# Mutations in a minibinder against a Halobacillus flavodoxin domain-containing protein

The target was a flavodoxin domain-containing protein from Halobacillus.

Target sequence: MKSLIVYTSKHGSTKKAVQLLVDRLEGEVAAVKVEDAWGIDLHSYDRVILGGPIYNGQISMELSSYAVCHLHTLMERQVGLFILAAAEDVFTLERELEEAFPDPLYAYASAKEAFGYELQLDQLSALEKMILEANGISRNASKLSVSGIEHFAETLNKKMKICW

Starting binder sequence: PLENVAEMSLEEFSELLEEYRDDPEAFAEVIVELLKVAFGEEREEEFNDEFLQEVVDFRKQYSFEVVASTFWKIIRR

Predicted complex (target, then binder):
């Protein structure tokens, strides 16, 4: 089993979630940022996982463009989709996950999860701090869902029938 | 029009920026001007060239609607 994780990250929080996921996936796993993924041949991977942080209900346009451009190739293998999001409402999280990815890919993916989020204020730019202040966030947070990451990995590792 | 930016609705704020929808640099310059009006001289040093480039990059990565609503929230507090 050979897996590729394609992710977006402005800070270490997405990398931390990705590392937790890598540690729990069976087989050989590579993780790359989306800007470095465009030249990678997806045909050599059995599983592809896409994810990143949500800003005001939207994932990075580069990640969503990557998913659109590779849609048919992605749908020939096992797919997992994740987001890093602060919403706690299940319906909001499901909507944000669904809207982050092309509809056919979302329906096809065998694992879909919101991993929570983590903030380290000392790693943020002036703009990022200003955005957080506007949302009432003034301190570090560690709200990554380790159990959600474990469930996501377990779902992928079970080799479930995904061509349905 | 700029003196009351913190009291604008999201629709009014977005309409003000619509002219710059497809020009991230012009969009960012207008955003920085609006921030200076809203926050005054005490925070003007934060709105330097590095900050301007961050706004440009943000607009390039996310839709007009997401970025406009983000700054609207920042300004109205």
């Amino acid at each position: 089993m050979k897996s590729l994780i394609v992710y977006t990250s402005k800070h270490g929080s997405t990398k931390k979630a990705v590392q937790l996921l890598v540690d729990r996936l069976e087989g050989e796993v590579a993780a790359v940022k989306v800007e470095d993924a465009w030249g990678i041949d997806l045909h050599s991977y059995d599983r592809v996982i896409l994810g990143g942080p949500i800003y005001n209900g939207q994932i990075s346009m580069e990640l969503s463009s990557y998913a659109v451009c590779h849609l048919h190739t992605l749908m020939e293998r096992q797919v997992g989709l994740f987001i890093l999001a602060a919403a706690e409402d299940v319906f909001t999280l499901e909507r944000e996950l669904e809207e982050a990815f092309p509809d056919p890919l979302y329906a096809y993916a065998s694992a879909k999860e919101a991993f929570g989020y983590e903030l380290q204020l000392d790693q943020l730019s002036a703009l990022e701090k200003m955005i957080l202040e506007a949302n009432g966030i003034s301190r570090n947070a560690s709200k990554l869902s380790v159990s959600g990451i474990e469930h996501f990995a377990e779902t992928l590792n079970k080799k479930m029938k995904i061509c349905w | 029009p700029l003196e009351n930016v913190a009291e604008m609705s999201l629709e009014e704020f977005s309409e003000l920026l619509e002219e710059y929808r497809d020009d991230p640099e012009a969009f960012a310059e207008v955003i920085v001007e609006l921030l200076k009006v809203a926050f005054g001289e005490e925070r003007e040093e934060e709105f330097n060239d590095e900050f301007l480039q961050e706004v440009v990059d943000f607009r390039k990565q996310y839709s007009f609607e997401v970025v406009a609503s983000t700054f609207w929230k920042i300004i109205r507090r």

All structures and outcomes described here came from computational prediction, and none was measured.

## Ser63Gln

Binder Ser63, in the loop before helix 4, hydrogen-bonded to target Gln58 through both its backbone and its side chain. Mutation to glutamine left predicted affinity about the same, and the starting design remained the baseline. Gln63 kept the backbone bond and traded the other for packing against target Gln58 and Met61, apparently an even exchange. The salt bridge from binder Arg43 to target Glu133 also disappeared.

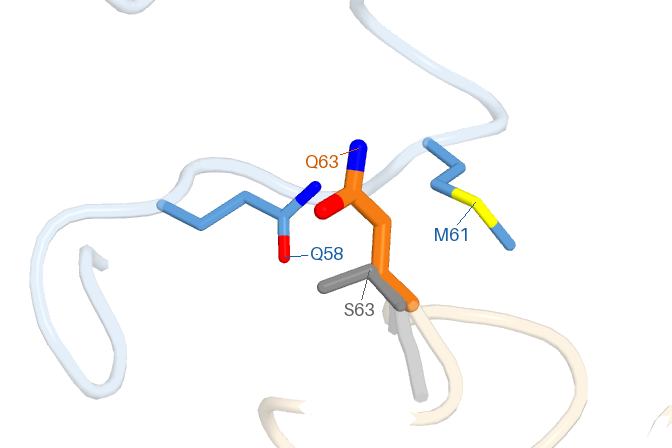
Ser63Gln, with the old side chain in gray, the new one in orange, and target Gln58 and Met61 in blue. Dashes in these pictures mark polar contacts in a single prediction; a bond that most other predictions lack is treated as absent in the text.

## Leu35Phe, Phe39Met and Val66Tyr

In binder helix 2, Leu35 grazed target Met130 and Phe39 rested against it, while Val66 in helix 4 contacted target Gln58. The variant carrying all three mutations scored below the baseline and was dropped. It could not be placed reliably on the target, so its contacts were unknown. Added bulk at position 35 or 66 may have caused crowding, but no single mutation could be blamed.

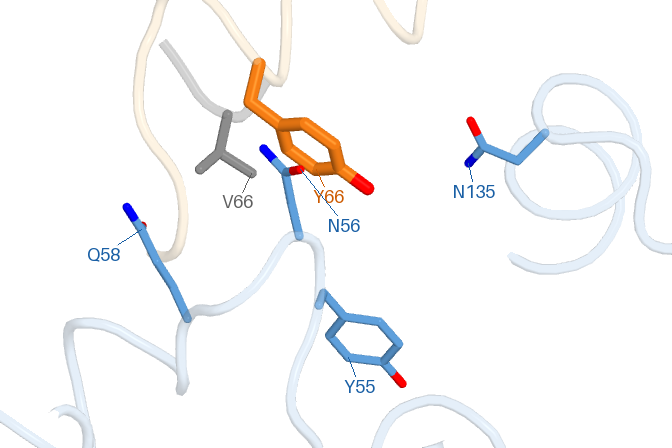
Val66Tyr, shown with target Tyr55, Asn56, Gln58 and Asn135.

## Val66Ser

Binder Val66, which lay against target Gln58, was next mutated alone to serine. This variant ranked level with the baseline and was not kept. The Ser66 backbone and binder Lys73 both formed hydrogen bonds to target Asn56, while binder Ser63 lost its backbone bond to target Gln58. These gains and losses may have cancelled.

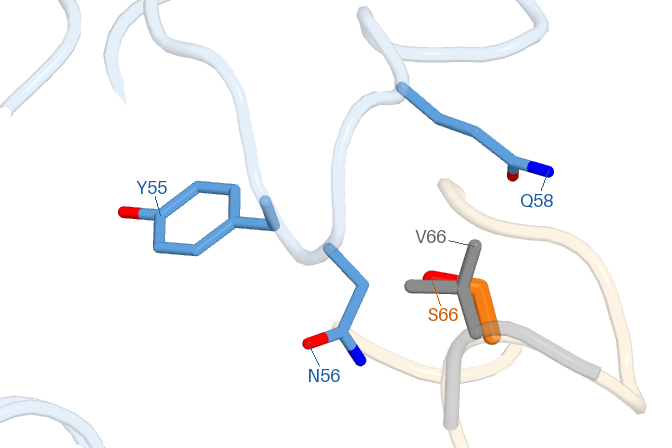
Val66Ser beside target Tyr55, Asn56 and Gln58.

## Lys60Ile

Isoleucine replaced Lys60, a residue of binder helix 3 that only brushed target Met61. The modelled interaction was essentially unchanged, and the baseline stood. Ile60 made equally marginal contact, which suggested that a hydrophobic side chain had little to bury against here.

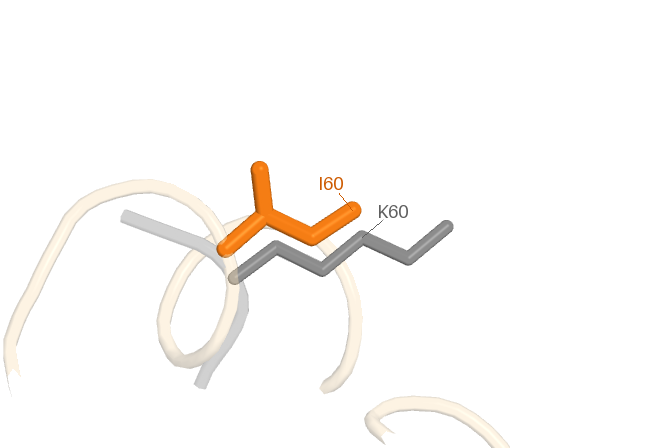
Lys60Ile, with no target residue near enough to be drawn.

## Val37Ile

Val37 in binder helix 2, which had no persistent contact with the target, was enlarged to isoleucine. The mutation was computed to be neutral and was not retained. Ile37 did not engage the target either, the likely reason that its extra carbon made no difference.

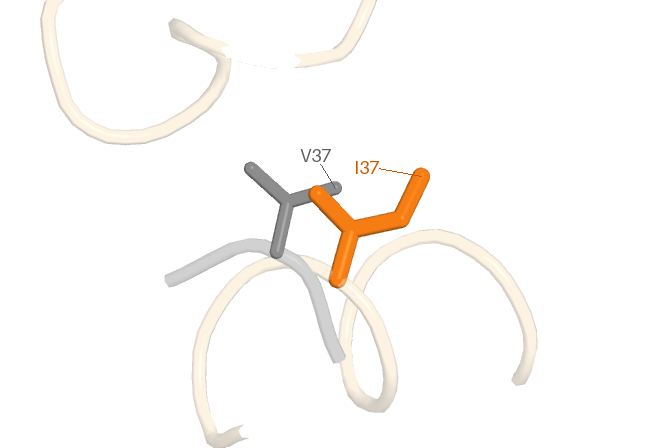
Val37Ile, with no target residue within drawing range.

## Arg43Val

The binder loop residue Arg43, salt-bridged to target Glu133, was changed to valine. Predicted affinity hardly moved, and the baseline kept its arginine. Val43 made no lasting target contact, so the salt bridge appeared to contribute little, as is common for ion pairs that compete with water.

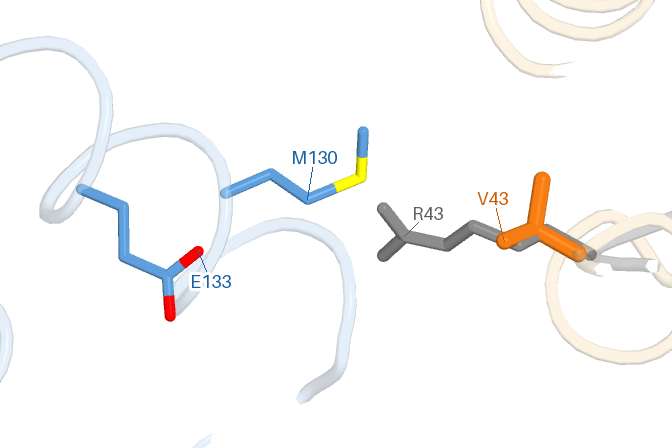
Arg43Val, shown with target Met130 and Glu133.

## Phe71Trp

Phe71 in binder helix 4 lay against target Leu127 and was mutated to tryptophan. The variant scored on a par with the baseline and was set aside. Trp71 still touched target Leu127, now joined by binder Val55, and binder Thr70 gained a hydrogen bond to target Tyr55. Losses may have offset these gains: binder Arg43, Phe47 and Glu54 gave up their links to target Glu133, Met130 and the Leu127 backbone, respectively.

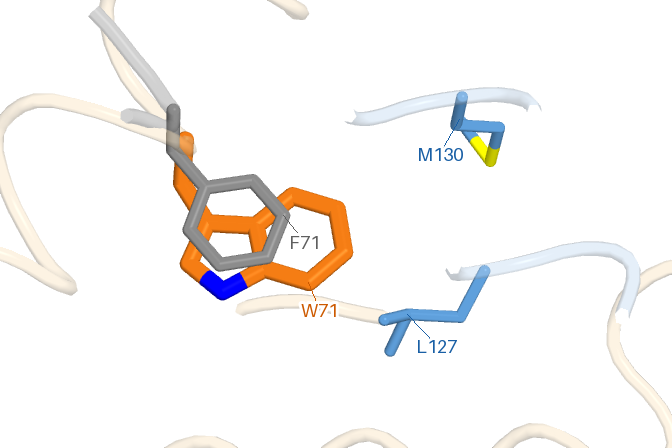
Phe71Trp next to target Leu127 and Met130.

## Phe47Leu, Phe51Ser and Phe58Leu

Three binder phenylalanines were replaced together. Phe47, in a loop, had contacted target Met130. In helix 3, Phe51 had covered target Ala126, Leu127 and Met130, and Phe58 had met target Leu127 and Ile131. The variant ranked about equal to the baseline and was not adopted.

Leu47 stayed on target Met130, Ser51 scarcely reached Leu127, and Leu58 shifted to Tyr55. Binder Glu54 lost its bond to the target Leu127 backbone. New contacts from binder Glu46, Lys73 and Arg77 to target Met130, Asn56 and Glu133, respectively, may have compensated for the reduced aromatic packing.

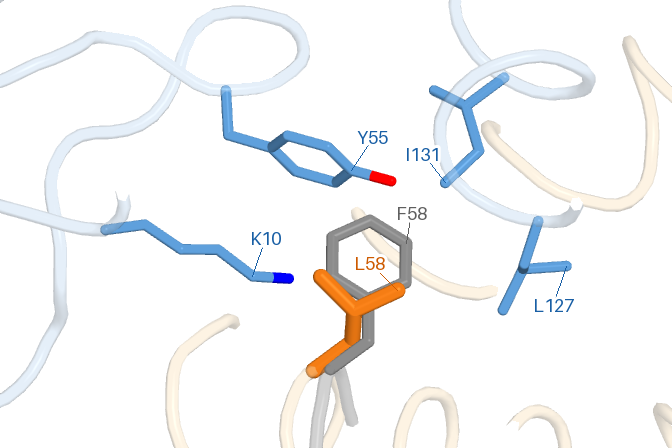
Phe58Leu, shown with target Lys10, Tyr55, Leu127 and Ile131.

## Val66Asn

Asparagine was substituted for binder Val66, the helix 4 residue resting on target Gln58. The modelled interaction became stronger, and this variant became the baseline.

Asn66 hydrogen-bonded to the target backbone at Tyr55 and Asn56, and also to Gln58, while its own backbone bonded to Asn56. It lay against both Asn56 and Gln58, and binder Lys73 gained a bond to target Asn56. The bonds from Lys73 and the position 66 backbone had also appeared with serine, without benefit. The gain therefore probably came from the amide side chain, which reaches farther than a serine hydroxyl and offers this polar loop a separate donor and acceptor.

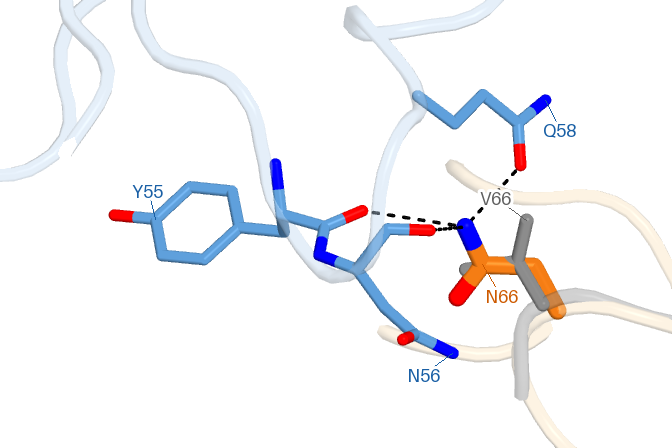
Val66Asn beside target Tyr55, Asn56 and Gln58.

## Gln61Ser

Binder Gln61, at the end of helix 3, shared a backbone-to-backbone hydrogen bond with target Met61. Shortening it to serine had no appreciable effect on predicted affinity, so the baseline was unchanged. Ser61 made the same bond, consistent with a contact that depended little on the side chain.

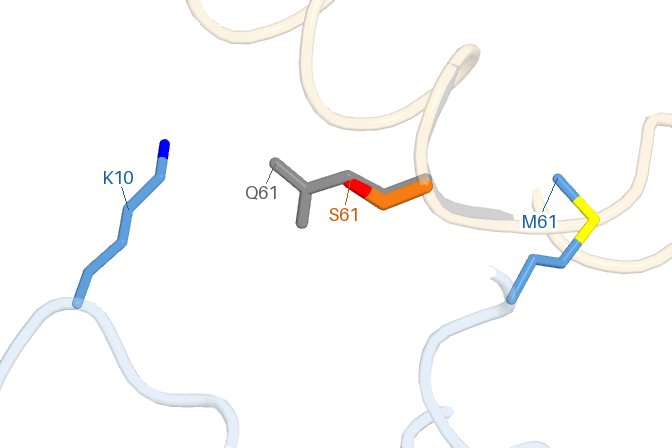
Gln61Ser, shown with target Lys10 and Met61.

## Thr70Ala

In the baseline, Thr70 of binder helix 4 hydrogen-bonded to target Asn56 and touched target Ile131. Its mutation to alanine was computed to be favorable and was carried forward with Val66Asn.

Ala70 sat against target Asn56, and binder Lys73 gained a hydrogen bond to target Asn135. Binder Asn66, however, lost its bonds to target Gln58 and the Tyr55 backbone. The smaller residue may have let the helix settle more comfortably against the target, although the contacts alone did not clearly explain the gain.

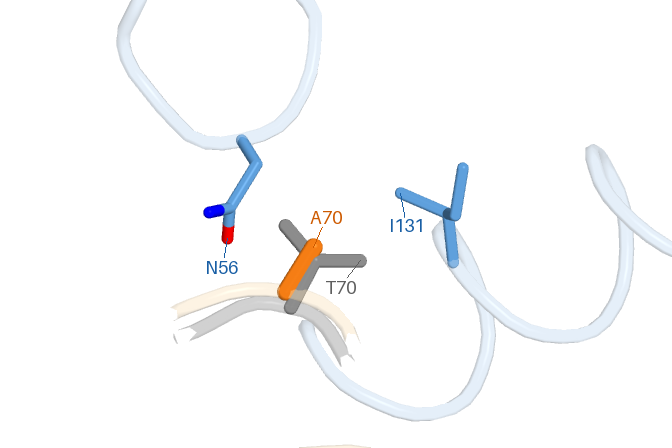
Thr70Ala, shown with target Asn56 and Ile131.

## Phe51Asn, Tyr62Gln and Ala70His

These mutations replaced binder Phe51, which covered target Ala126, Leu127 and Met130; the binder loop residue Tyr62, which lay along target Tyr55, Gln58, Ile59 and Ser60; and binder Ala70, which touched target Asn56. The variant ranked far lower than the baseline and was discarded.

No dependable bound arrangement was obtained. Serine had been tolerated at position 51 in another combination, so loss of the Tyr62 ring or crowding by His70 seemed plausible causes, but the three effects could not be separated.

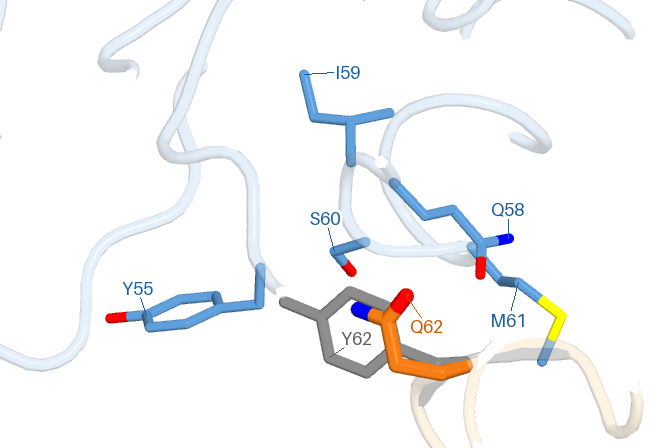
Tyr62Gln overlaid on the earlier design's pose, with target Tyr55, Gln58, Ile59, Ser60 and Met61.

## Ser14Thr, Glu54Gln and Gln61Ser

Binder Ser14, in helix 1, had no sustained target contact. In helix 3, Glu54 hydrogen-bonded to target Ser125 and touched Leu127, while Gln61 made its backbone bond to target Met61. With all three mutated, predicted affinity was higher, and the set entered the baseline.

Thr14 remained off the interface, and Ser61 preserved the backbone bond. Gln54 rested against target Ser125 and Leu127 and hydrogen-bonded to the Leu127 backbone. Because Gln61Ser had earlier been neutral and only position 54 changed its contacts, Glu54Gln was a plausible contributor, but it was never tested alone.

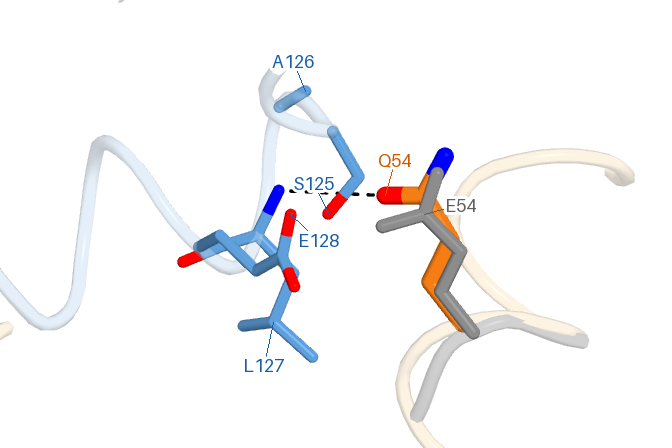
Glu54Gln near target Ser125, Ala126, Leu127 and Glu128.

## Val67Ser

Val67 in binder helix 4, which lacked a consistent partner on the target, was mutated to serine. The variant scored much like the baseline and was not taken further. Ser67 likewise stayed out of contact, which probably explained the indifference to its polarity.

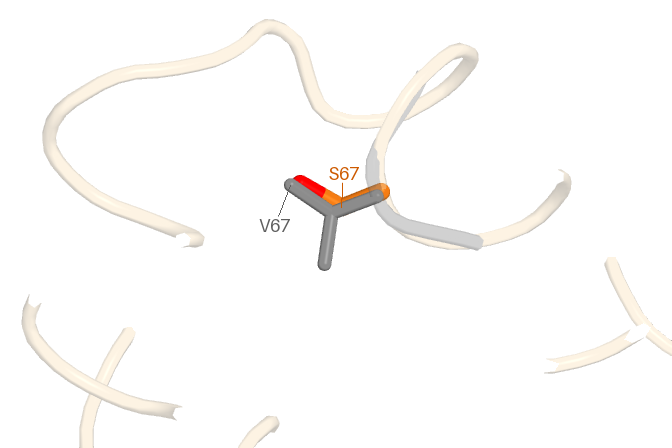
Val67Ser, with no target residue close enough to appear.

## Ile74Leu

Binder Ile74, in helix 4, contacted target Met130 and Ile131 and was exchanged for leucine. The modelled interaction became weaker, and isoleucine was retained. Leu74 touched target Met130 and Ala134 but no longer Ile131, and binder Lys73 lost its bond to target Asn135. Contacts gained by binder Arg43 with target Met130 and Glu133 did not make up the difference. As the two residues are isomers, the branching of isoleucine probably fitted this helix surface better.

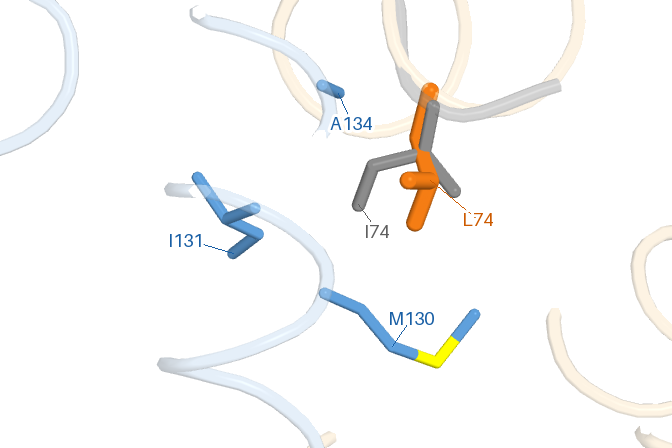
Ile74Leu next to target Met130, Ile131 and Ala134.

## The design with Ser14Thr, Glu54Gln, Gln61Ser, Val66Asn and Thr70Ala

The best design carried these five mutations. It ranked far higher than the starting binder, and its interface was predicted with confidence.

Final binder sequence: PLENVAEMSLEEFTELLEEYRDDPEAFAEVIVELLKVAFGEEREEEFNDEFLQQVVDFRKSYSFENVASAFWKIIRR

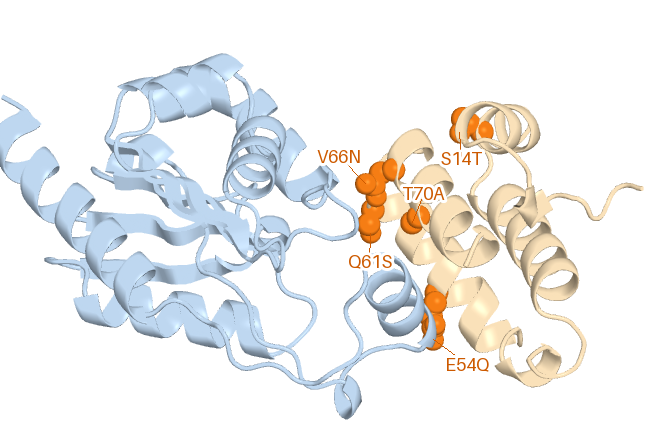
The final complex, with the target in pale blue, the binder in pale orange and the mutated side chains as orange spheres.

The predictions favored a binder that engaged two target surfaces. Along the loop from target Tyr55 to the helical Met61, they favored asparagine at binder position 66 and a small alanine at 70. These worked alongside the ring of binder Tyr62, backbone hydrogen bonds from positions 61 and 63, and Lys73, which bridged target Asn56 and Asn135. On the hydrophobic helix face formed by target Leu127, Met130 and Ile131, the preferred design used isoleucine at 74 and phenylalanines at 47, 51, 58 and 71, with Gln54 bonding to the target backbone. The phenylalanines tolerated some substitution, and the Arg43 salt bridge appeared dispensable.

The mutations tried at binder positions 37, 60 and 67 offered no computed benefit. The predictions disfavored leucine at 74, as well as the combinations that included tyrosine at 66 or that paired histidine at 70 with loss of the Tyr62 ring.